Target, plasmid stabilization protein from the Patescibacteria group: MYRPTYTRRFEKEIKKFPKKEQVGILEKIESILENPRKFSIKLETTQPTVYRLRAGEYRIFFGLDDREKIMKIAKVERRTTQTYR

Starting antibody Fv, numbered sequentially along each chain: VH: DVQLQESGPSLVKPSQTLSLTCSVTGDLILFYFWSWIRKFPGNRLEYMGYVSISGKTYYNPSLKSRISITRDTSKNQYYLDLNSVTTEDTATYYCANGPVGYWGQGTLVTVSA VL: DIVLTQSPATLSVTPGNSVSLSCRASQSVGSLLHWYQQKSHESPRLLIKAASTRVSGIPSRFSGSGSGTDFTLSINSVETEDFGMYFCQQDYGRSLTFGGGTKLEIK

Backbone model:
């Protein structure tokens, strides 16, 4: 099972959202820790590799460190119907 | 930074419930697991279980019928209840952030008639 | 449960000498093996995570190695502040477990 870590960027971004939505984002991250790759989309060739997870109206971007079993949460953004950023 | 502090009674009688509180200060809502660990006389450590931010729990099978770990996120507090204690439950109890992270100072609980 | 067996139970050393502490798992834990130090009257302190990654602020004389079932914590040139208990801990399984500990004491 992966352990989540959070960047300063993510910490600042998530605090801007309503508390209920913050909890929902964190619960969605928790739900995939056993197998992050299975429940996320690998973005095309990036260095380092980035994965994307949907949580309601939000997109969560993260990297994986398989040796330390870390899921590094890099940022969160509100999604729109026109983008996947 | 993160600080964890255990509180509760230092003496509990056999057959009673041991109840402890972990109070957390700092900006911690983002951490995944909140754990209870105990250290017996003789320096043996036992992982008791955890509660997650969603309220999901894991309990050590050796304790599963006696243990309850709960949380109050509005107070940043995490709770341990251990039912039907015996003198073998005498230990120093620690709360900790996840399986790898910050530990509290620990609180000694003695179970004695 | 994954049983972690630490050896030796007690290790006596003269400051300045180097030592190695062993931890053996009853089944493979990959690299998910961590090392803690606990001095008298203190909380455990994480030294090495994921078998070999030294935690920030831990002196370079501490190092970890191994994978699978056999792990070693090495302390080069032991200092007087290093005496105390050392525990290994795995988080590969859901049932997190600790080793029985190695007491490092002055010879």
């Amino acid at each position: 099972m992966y352990r989540p870590t959070y960047t300063r960027r993510f910490e600042k971004e998530i605090k801007k959202f309503p508390k209920k939505e913050q909890v929902g984002i964190l619960e969605k991250i928790e739900s995939i820790l056993e197998n992050p790759r299975k429940f996320s989309i690998k973005l095309e060739t990036t260095q380092p590799t980035v994965y994307r997870l949907r949580a309601g109206e939000y997109r969560i971007f993260f990297g994986l460190d398989d040796r330390e079993k870390i899921m590094k949460i890099a940022k969160v953004e509100r999604r729109t119907t026109q983008t996947y950023r | 930074d993160v600080q964890l502090q255990e509180s509760g009674p230092s003496l509990v009688k056999p057959s009673q419930t041991l109840s402890l509180t972990c109070s957390v200060t700092g900006d911690l809502i983002l951490f995944y697991f909140w754990s209870w660990i105990r250290k017996f006389p003789g320096n043996r450590l036992e992982y008791m279980g955890y509660v997650s931010i969603s309220g999901k729990t894991y309990y050590n099978p050796s304790l599963k019928s006696r243990i309850s770990i709960t949380r109050d996120t509005s107070k940043n507090q995490y709770y341990l209840d251990l039912n039907s204690v015996t003198t073998e439950d005498t230990a120093t109890y620690y709360c900790a952030n996840g399986p790898v992270g910050y530990w509290g100072q620990g609180t000694l609980v003695t179970v004695s008639a | 449960d994954i049983v972690l067996t630490q050896s030796p139970a007690t290790l006596s050393v003269t400051p300045g000498n180097s030592v190695s502490l062993s931890c053996r798992a009853s089944q493979s834990v990959g690299s998910l093996l961590h090392w803690y130090q606990q001095k008298s009257h203190e909380s455990p302190r994480l030294l090495i995570k994921a078998a070999s990654t030294r935690v920030s602020g831990i002196p370079s004389r501490f190092s970890g190695s191994g994978s699978g079932t056999d792990f070693t914590l090495s302390i080069n040139s032991v200092e007087t502040e290093d005496f105390g208990m050392y525990f290994c801990q795995q988080d590969y399984g859901r049932s997190l477990t600790f080793g029985g500990g190695t007491k490092l004491e002055i010879k």

The structures and binding effects described here may be plausible, but all are computed predictions, not measurements.

## Step 1: heavy S52D

Problem: What does an acid in CDR-H2, heavy S52D, do to the starting design?

Solution: The variant underperforms badly in silico, and the starting design remains the incumbent. Heavy S52 hydrogen-bonds to target E30, whereas the aspartate version cannot be placed reliably on the target. The likely trouble is that a hydroxyl donor becomes a negative charge facing another.

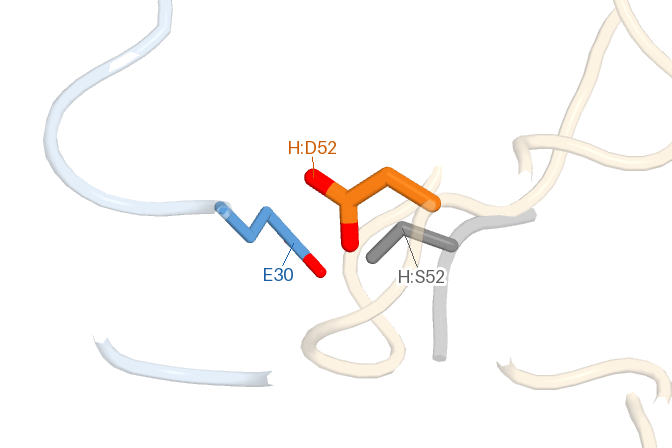
Heavy S52D is laid onto the earlier pose, with the old side chain gray, the new one orange and target E30 blue. These views use one predicted model apiece and draw its polar contacts as dashes; a bond that most other predictions lack is treated as absent in the text.

## Step 2: heavy D27Y and Y32F

Problem: What happens when CDR-H1 takes heavy D27Y and Y32F together?

Solution: The pair roughly ties with the incumbent and is not kept. Heavy D27 only grazes target K15, while Y27 hydrogen-bonds to target E11. Heavy Y32 rests against target M1, P4, E30 and L33, but F32 just brushes P4. As the pose shifts, heavy F31 engages target Y6, I14 and L26, and heavy L30 leaves target E11. Gains and losses may cancel.

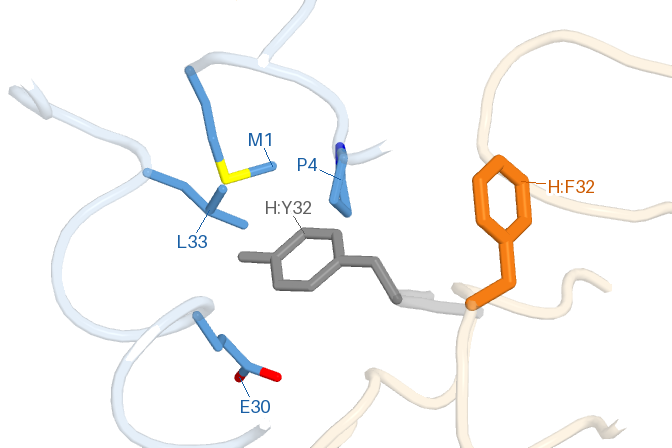
Heavy Y32F is shown with target M1, P4, E30 and L33.

## Step 3: heavy I29E

Problem: Does trading a hydrophobic residue for a charge in CDR-H1, heavy I29E, matter?

Solution: Predicted performance hardly moves, so the incumbent stays. Heavy I29 skims target L26, and the glutamate finds no lasting partner, while heavy L30 loses its packing with target E11. A side chain so marginal to the interface probably has little to lose.

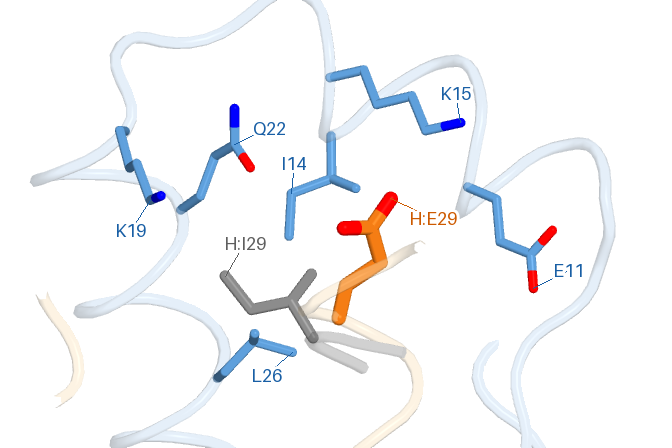
Heavy I29E appears with target residues including I14, K15, Q22 and L26.

## Step 4: light G30E

Problem: How does the design respond to light G30E in CDR-L1?

Solution: It outperforms the incumbent in silico, and the change is carried forward. The glycine has no stable contact, and the glutamate only just reaches target K69. The pose also moves: heavy F31 gains a backbone hydrogen bond to target Y6, and heavy L30 trades target E11 for V23. Heavy Y32 lets go of target P4 and E30, and heavy D27 approaches the similarly charged target E11. Attraction to the lysine may help, but these mixed contacts do not single out a cause.

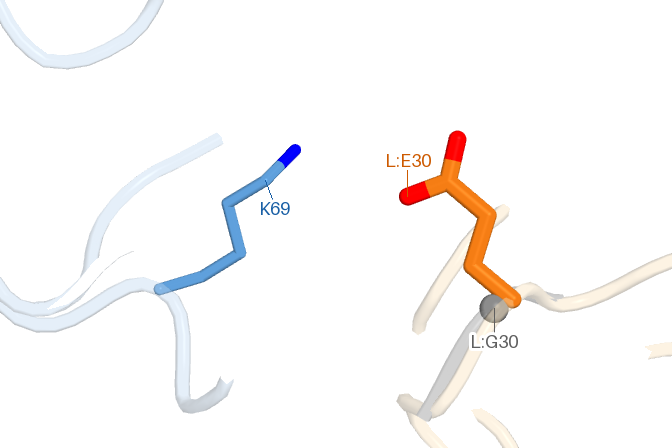
Light G30E is shown with target K69.

## Step 5: heavy L28R and P99L

Problem: What follows from combining heavy L28R in CDR-H1 with heavy P99L in CDR-H3?

Solution: This pair outperforms by a wide computed margin and joins the incumbent. Heavy L28 brushes target K15, whereas R28 lies near another positive charge, target K19. Heavy P99 sits against target R3, and L99 against target M1. Elsewhere, light E30 forms a salt bridge with target K69, and heavy L30 leaves target V23. The bridge and the leucine's hydrophobic packing could both contribute, but neither change is tested alone.

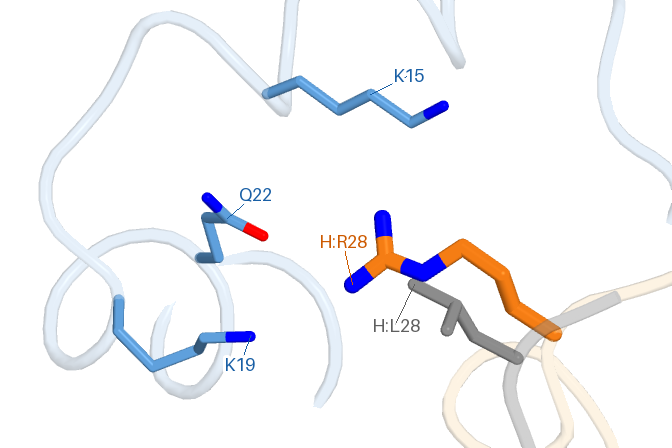
Heavy L28R is drawn with target K15, K19 and Q22.

## Step 6: light S52G

Problem: What is the effect of removing a CDR-L2 side chain with light S52G?

Solution: In silico it is a draw, and serine stays. Its hydrogen bond to target R67 dwindles to a glancing contact with glycine, which suggests that this bond contributes little.

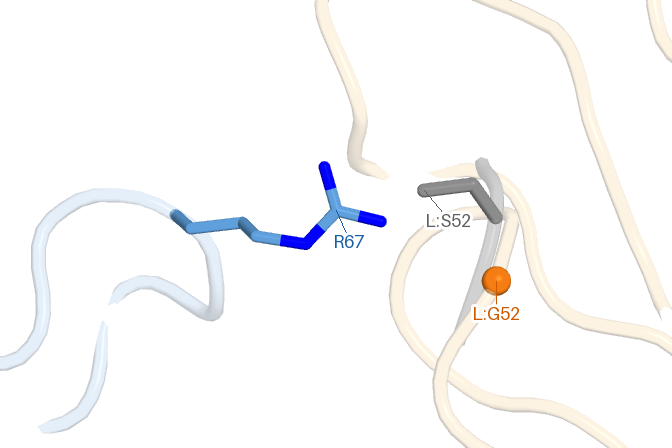
Light S52G appears with target R67.

## Step 7: heavy S54D

Problem: How does aspartate fare further along CDR-H2, as heavy S54D?

Solution: It underperforms severely in silico and is dropped. Heavy S54 lies against target E27 and hydrogen-bonds to target E30 through both backbone and side chain. The variant yields no trustworthy pose, plausibly because those glutamates repel an added carboxylate.

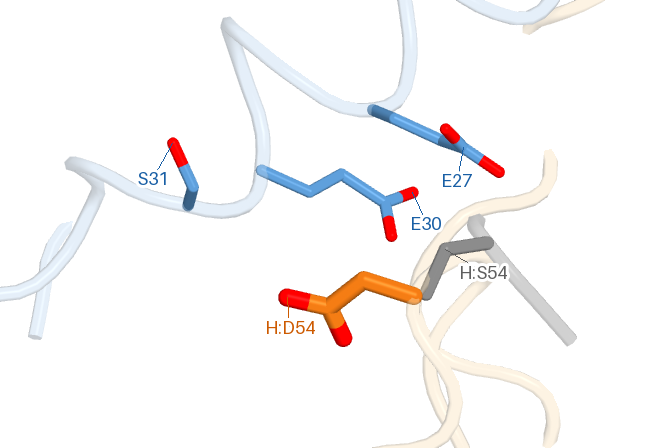
Heavy S54D is shown with target E27, E30 and S31.

## Step 8: light K49Y

Problem: Can a framework change, light K49Y, move the prediction?

Solution: Yes, the variant greatly underperforms, so lysine is retained. Light K49 both packs against target E68 and forms a salt bridge with it. Tyrosine preserves only the packing, which points to the charge pairing as the valuable part.

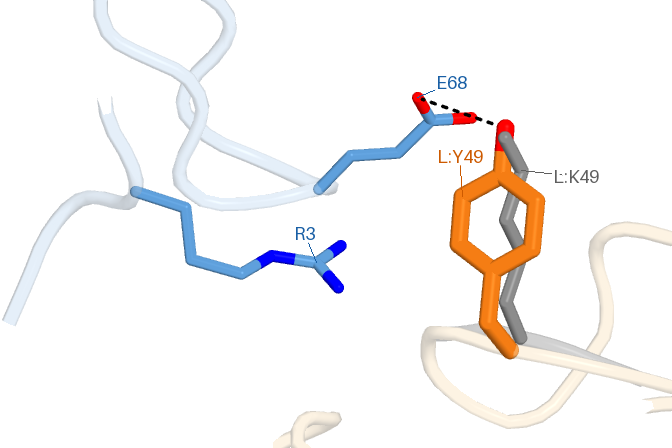
Light K49Y is drawn with target R3 and E68.

## Step 9: heavy L30D and F31Y

Problem: What if CDR-H1 becomes more polar through heavy L30D and F31Y?

Solution: The incumbent far outperforms this pair in silico and keeps its place. Heavy L30 leans on target L26, while heavy F31 nestles among target Y6, E11 and L26 and makes a backbone hydrogen bond to Y6. No dependable pose emerges after the changes. Burying a charge or a hydroxyl on this largely hydrophobic patch may be costly, though the two effects cannot be separated.

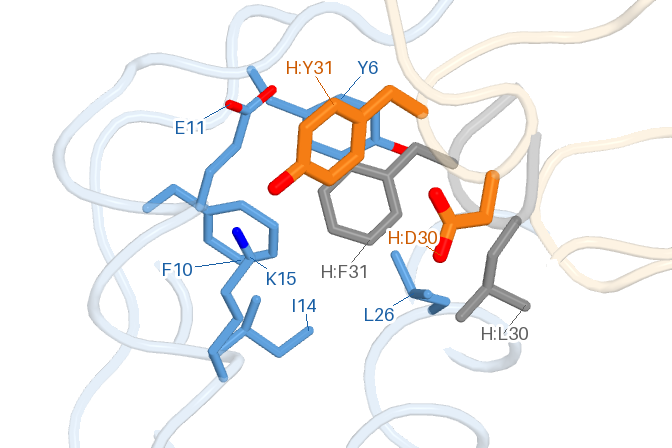
Heavy L30D and F31Y are laid onto the earlier pose, with target residues including Y6, E11, I14 and L26.

## Step 10: light T53S and Y92V

Problem: What comes of two smaller side chains, light T53S in CDR-L2 and light Y92V in CDR-L3?

Solution: The prediction is about level, and neither is adopted. Serine keeps the threonine's hydrogen bond to target R67 and also bonds to target E68. Valine loses the tyrosine's faint contact with target M1. Apparently nothing important is disturbed.

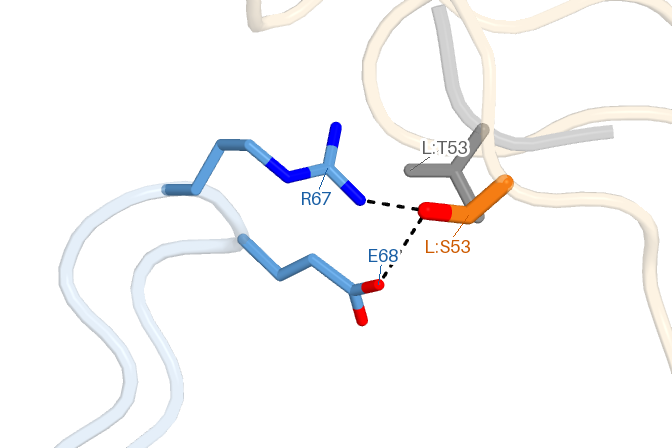
Light T53S appears with target R67 and E68.

## Step 11: heavy S54Q

Problem: How does a longer, neutral side chain in CDR-H2, heavy S54Q, compare?

Solution: Glutamine underperforms sharply in silico and is discarded. It packs against target E27 and E30 and retains the backbone hydrogen bond, but the serine's side-chain bond to E30 is gone. Heavy L30 also leaves target L26, and heavy F31 loses its bond to target Y6. Gains elsewhere, including a salt bridge from heavy R28 to target E11, do not compensate. Together with step 7, this suggests a need for a small hydroxyl, beyond mere neutrality.

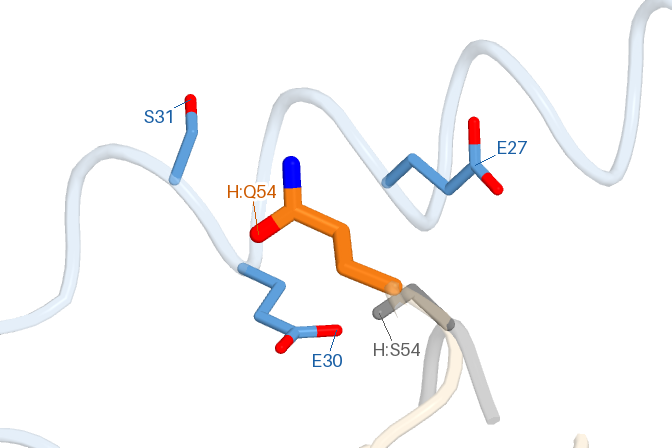
Heavy S54Q is shown with target E27, E30 and S31.

## Step 12: light T53D

Problem: What does a negative charge in CDR-L2, light T53D, bring?

Solution: The variant is on par in silico, leaving the incumbent in place. The hydrogen bond to target R67 becomes a salt bridge, but the aspartate also sits near target E68, and the bridge from light E30 to target K69 disappears. Attraction and its costs seem to balance.

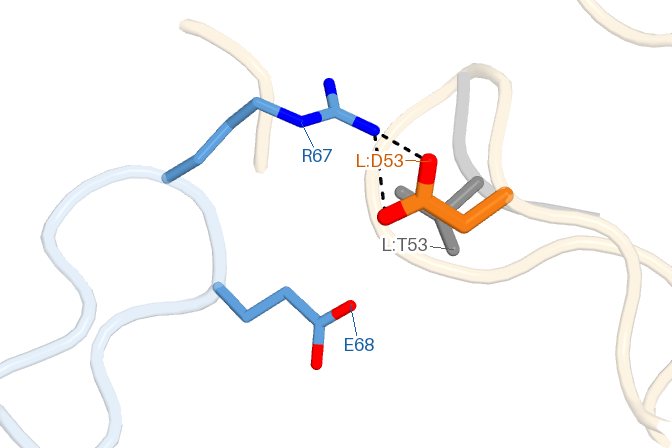
Light T53D is drawn with target R67 and E68.

## Step 13: heavy I53V and light Y92L

Problem: Where do heavy I53V in CDR-H2 and light Y92L in CDR-L3 leave the design?

Solution: It underperforms in silico, and both are set aside. Valine still packs against target L26 and E30 but lacks the isoleucine's backbone hydrogen bond to E30. Light L92 gives up a slight touch on target M1.

CDR-H1 adjusts too: heavy L30 and F31 lose packing with target L26 and E11 respectively, while heavy R28 pairs with target E11 but crowds the positive target R8. Since light Y92 is replaced without evident cost in step 10, heavy I53V is the likelier cause, though it is not isolated.

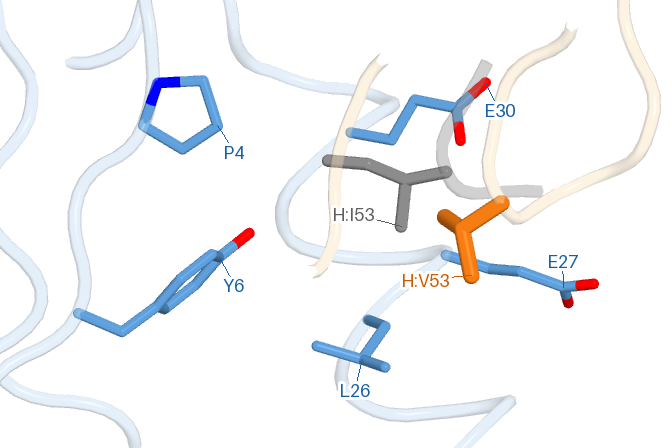
Heavy I53V appears with target P4, Y6, L26, E27 and E30.

## Step 14: heavy F33W

Problem: What does a larger aromatic in CDR-H1, heavy F33W, do?

Solution: By a large computed margin it underperforms, so phenylalanine remains. Heavy F33 fits against target M1, E30 and L33, whereas tryptophan keeps only M1. The bulkier ring probably cannot settle into the same space.

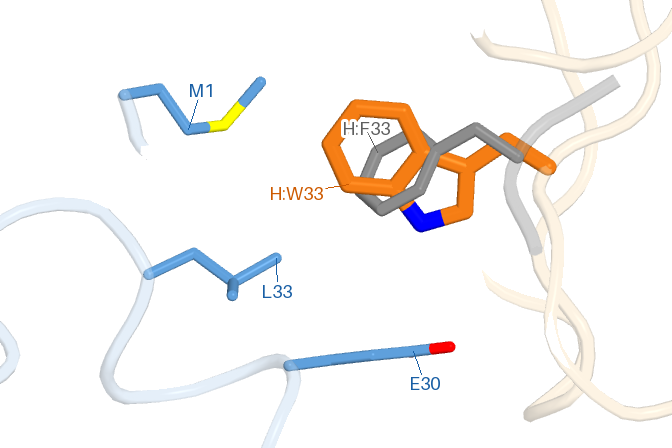
Heavy F33W is shown with target M1, E30 and L33.

## Step 15: light D91S

Problem: What happens when light D91S removes a charge from CDR-L3?

Solution: The variant outperforms the incumbent in silico and replaces it. The aspartate's salt bridge with target R3 gives way to a backbone hydrogen bond. Light L96 now packs against target R3, and heavy L99 against target T5. The smaller serine may let both loops sit closer to this target strand, repaying the lost charge pair.

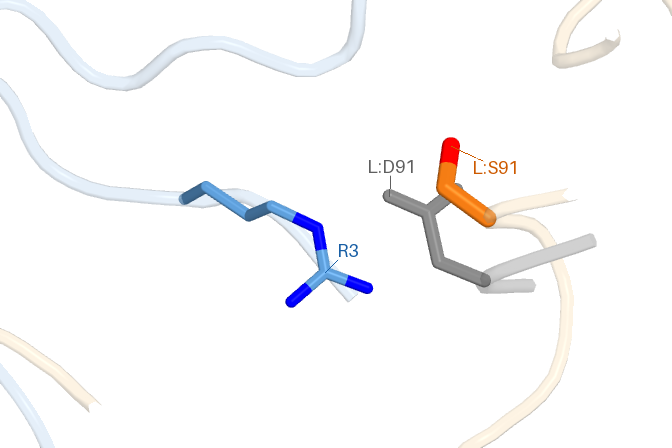
Light D91S is drawn with target R3.

## What the predictions favor

The best design overall carries heavy L28R and P99L with light G30E and D91S, and it far outperforms the start in silico.

Its sequence: VH: DVQLQESGPSLVKPSQTLSLTCSVTGDRILFYFWSWIRKFPGNRLEYMGYVSISGKTYYNPSLKSRISITRDTSKNQYYLDLNSVTTEDTATYYCANGLVGYWGQGTLVTVSA VL: DIVLTQSPATLSVTPGNSVSLSCRASQSVESLLHWYQQKSHESPRLLIKAASTRVSGIPSRFSGSGSGTDFTLSINSVETEDFGMYFCQQSYGRSLTFGGGTKLEIK

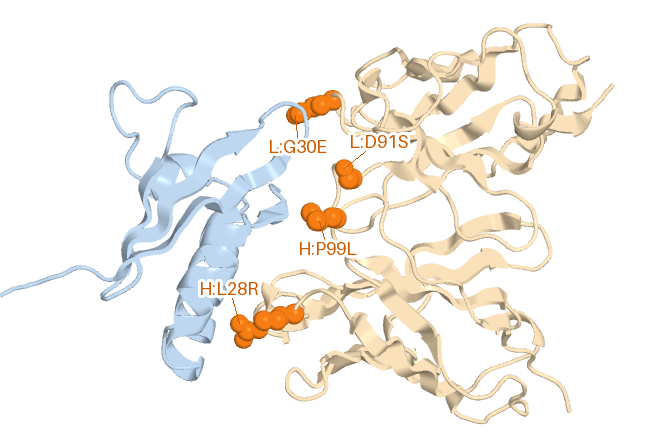
The final complex shows the target in pale blue and the binder in pale orange, with side chains that differ from the start as orange spheres.

Around target E27 and E30, the predictions favor small hydroxyl side chains at heavy 52 and 54, with isoleucine between them. The neighboring surface appears to want hydrophobic partners: heavy L30 on target L26, heavy F31 on target Y6, I14 and L26, and a phenylalanine-sized ring at heavy 33 against target M1 and L33.

On the light chain, they favor a positive charge at 49 for target E68, an acid at 30 near target K69, and a small neutral residue at 91 beside target R3. Heavy R28 and L99 are supported only as a pair, ending with a hydrogen bond to target Q22 and packing against target T5 respectively. Heavy 29 and light 52 and 53 look more tolerant.

The predictions argue against acids facing target E30, extra bulk at heavy 33 or 54, making heavy 30 and 31 more polar together, and losing the charge at light 49.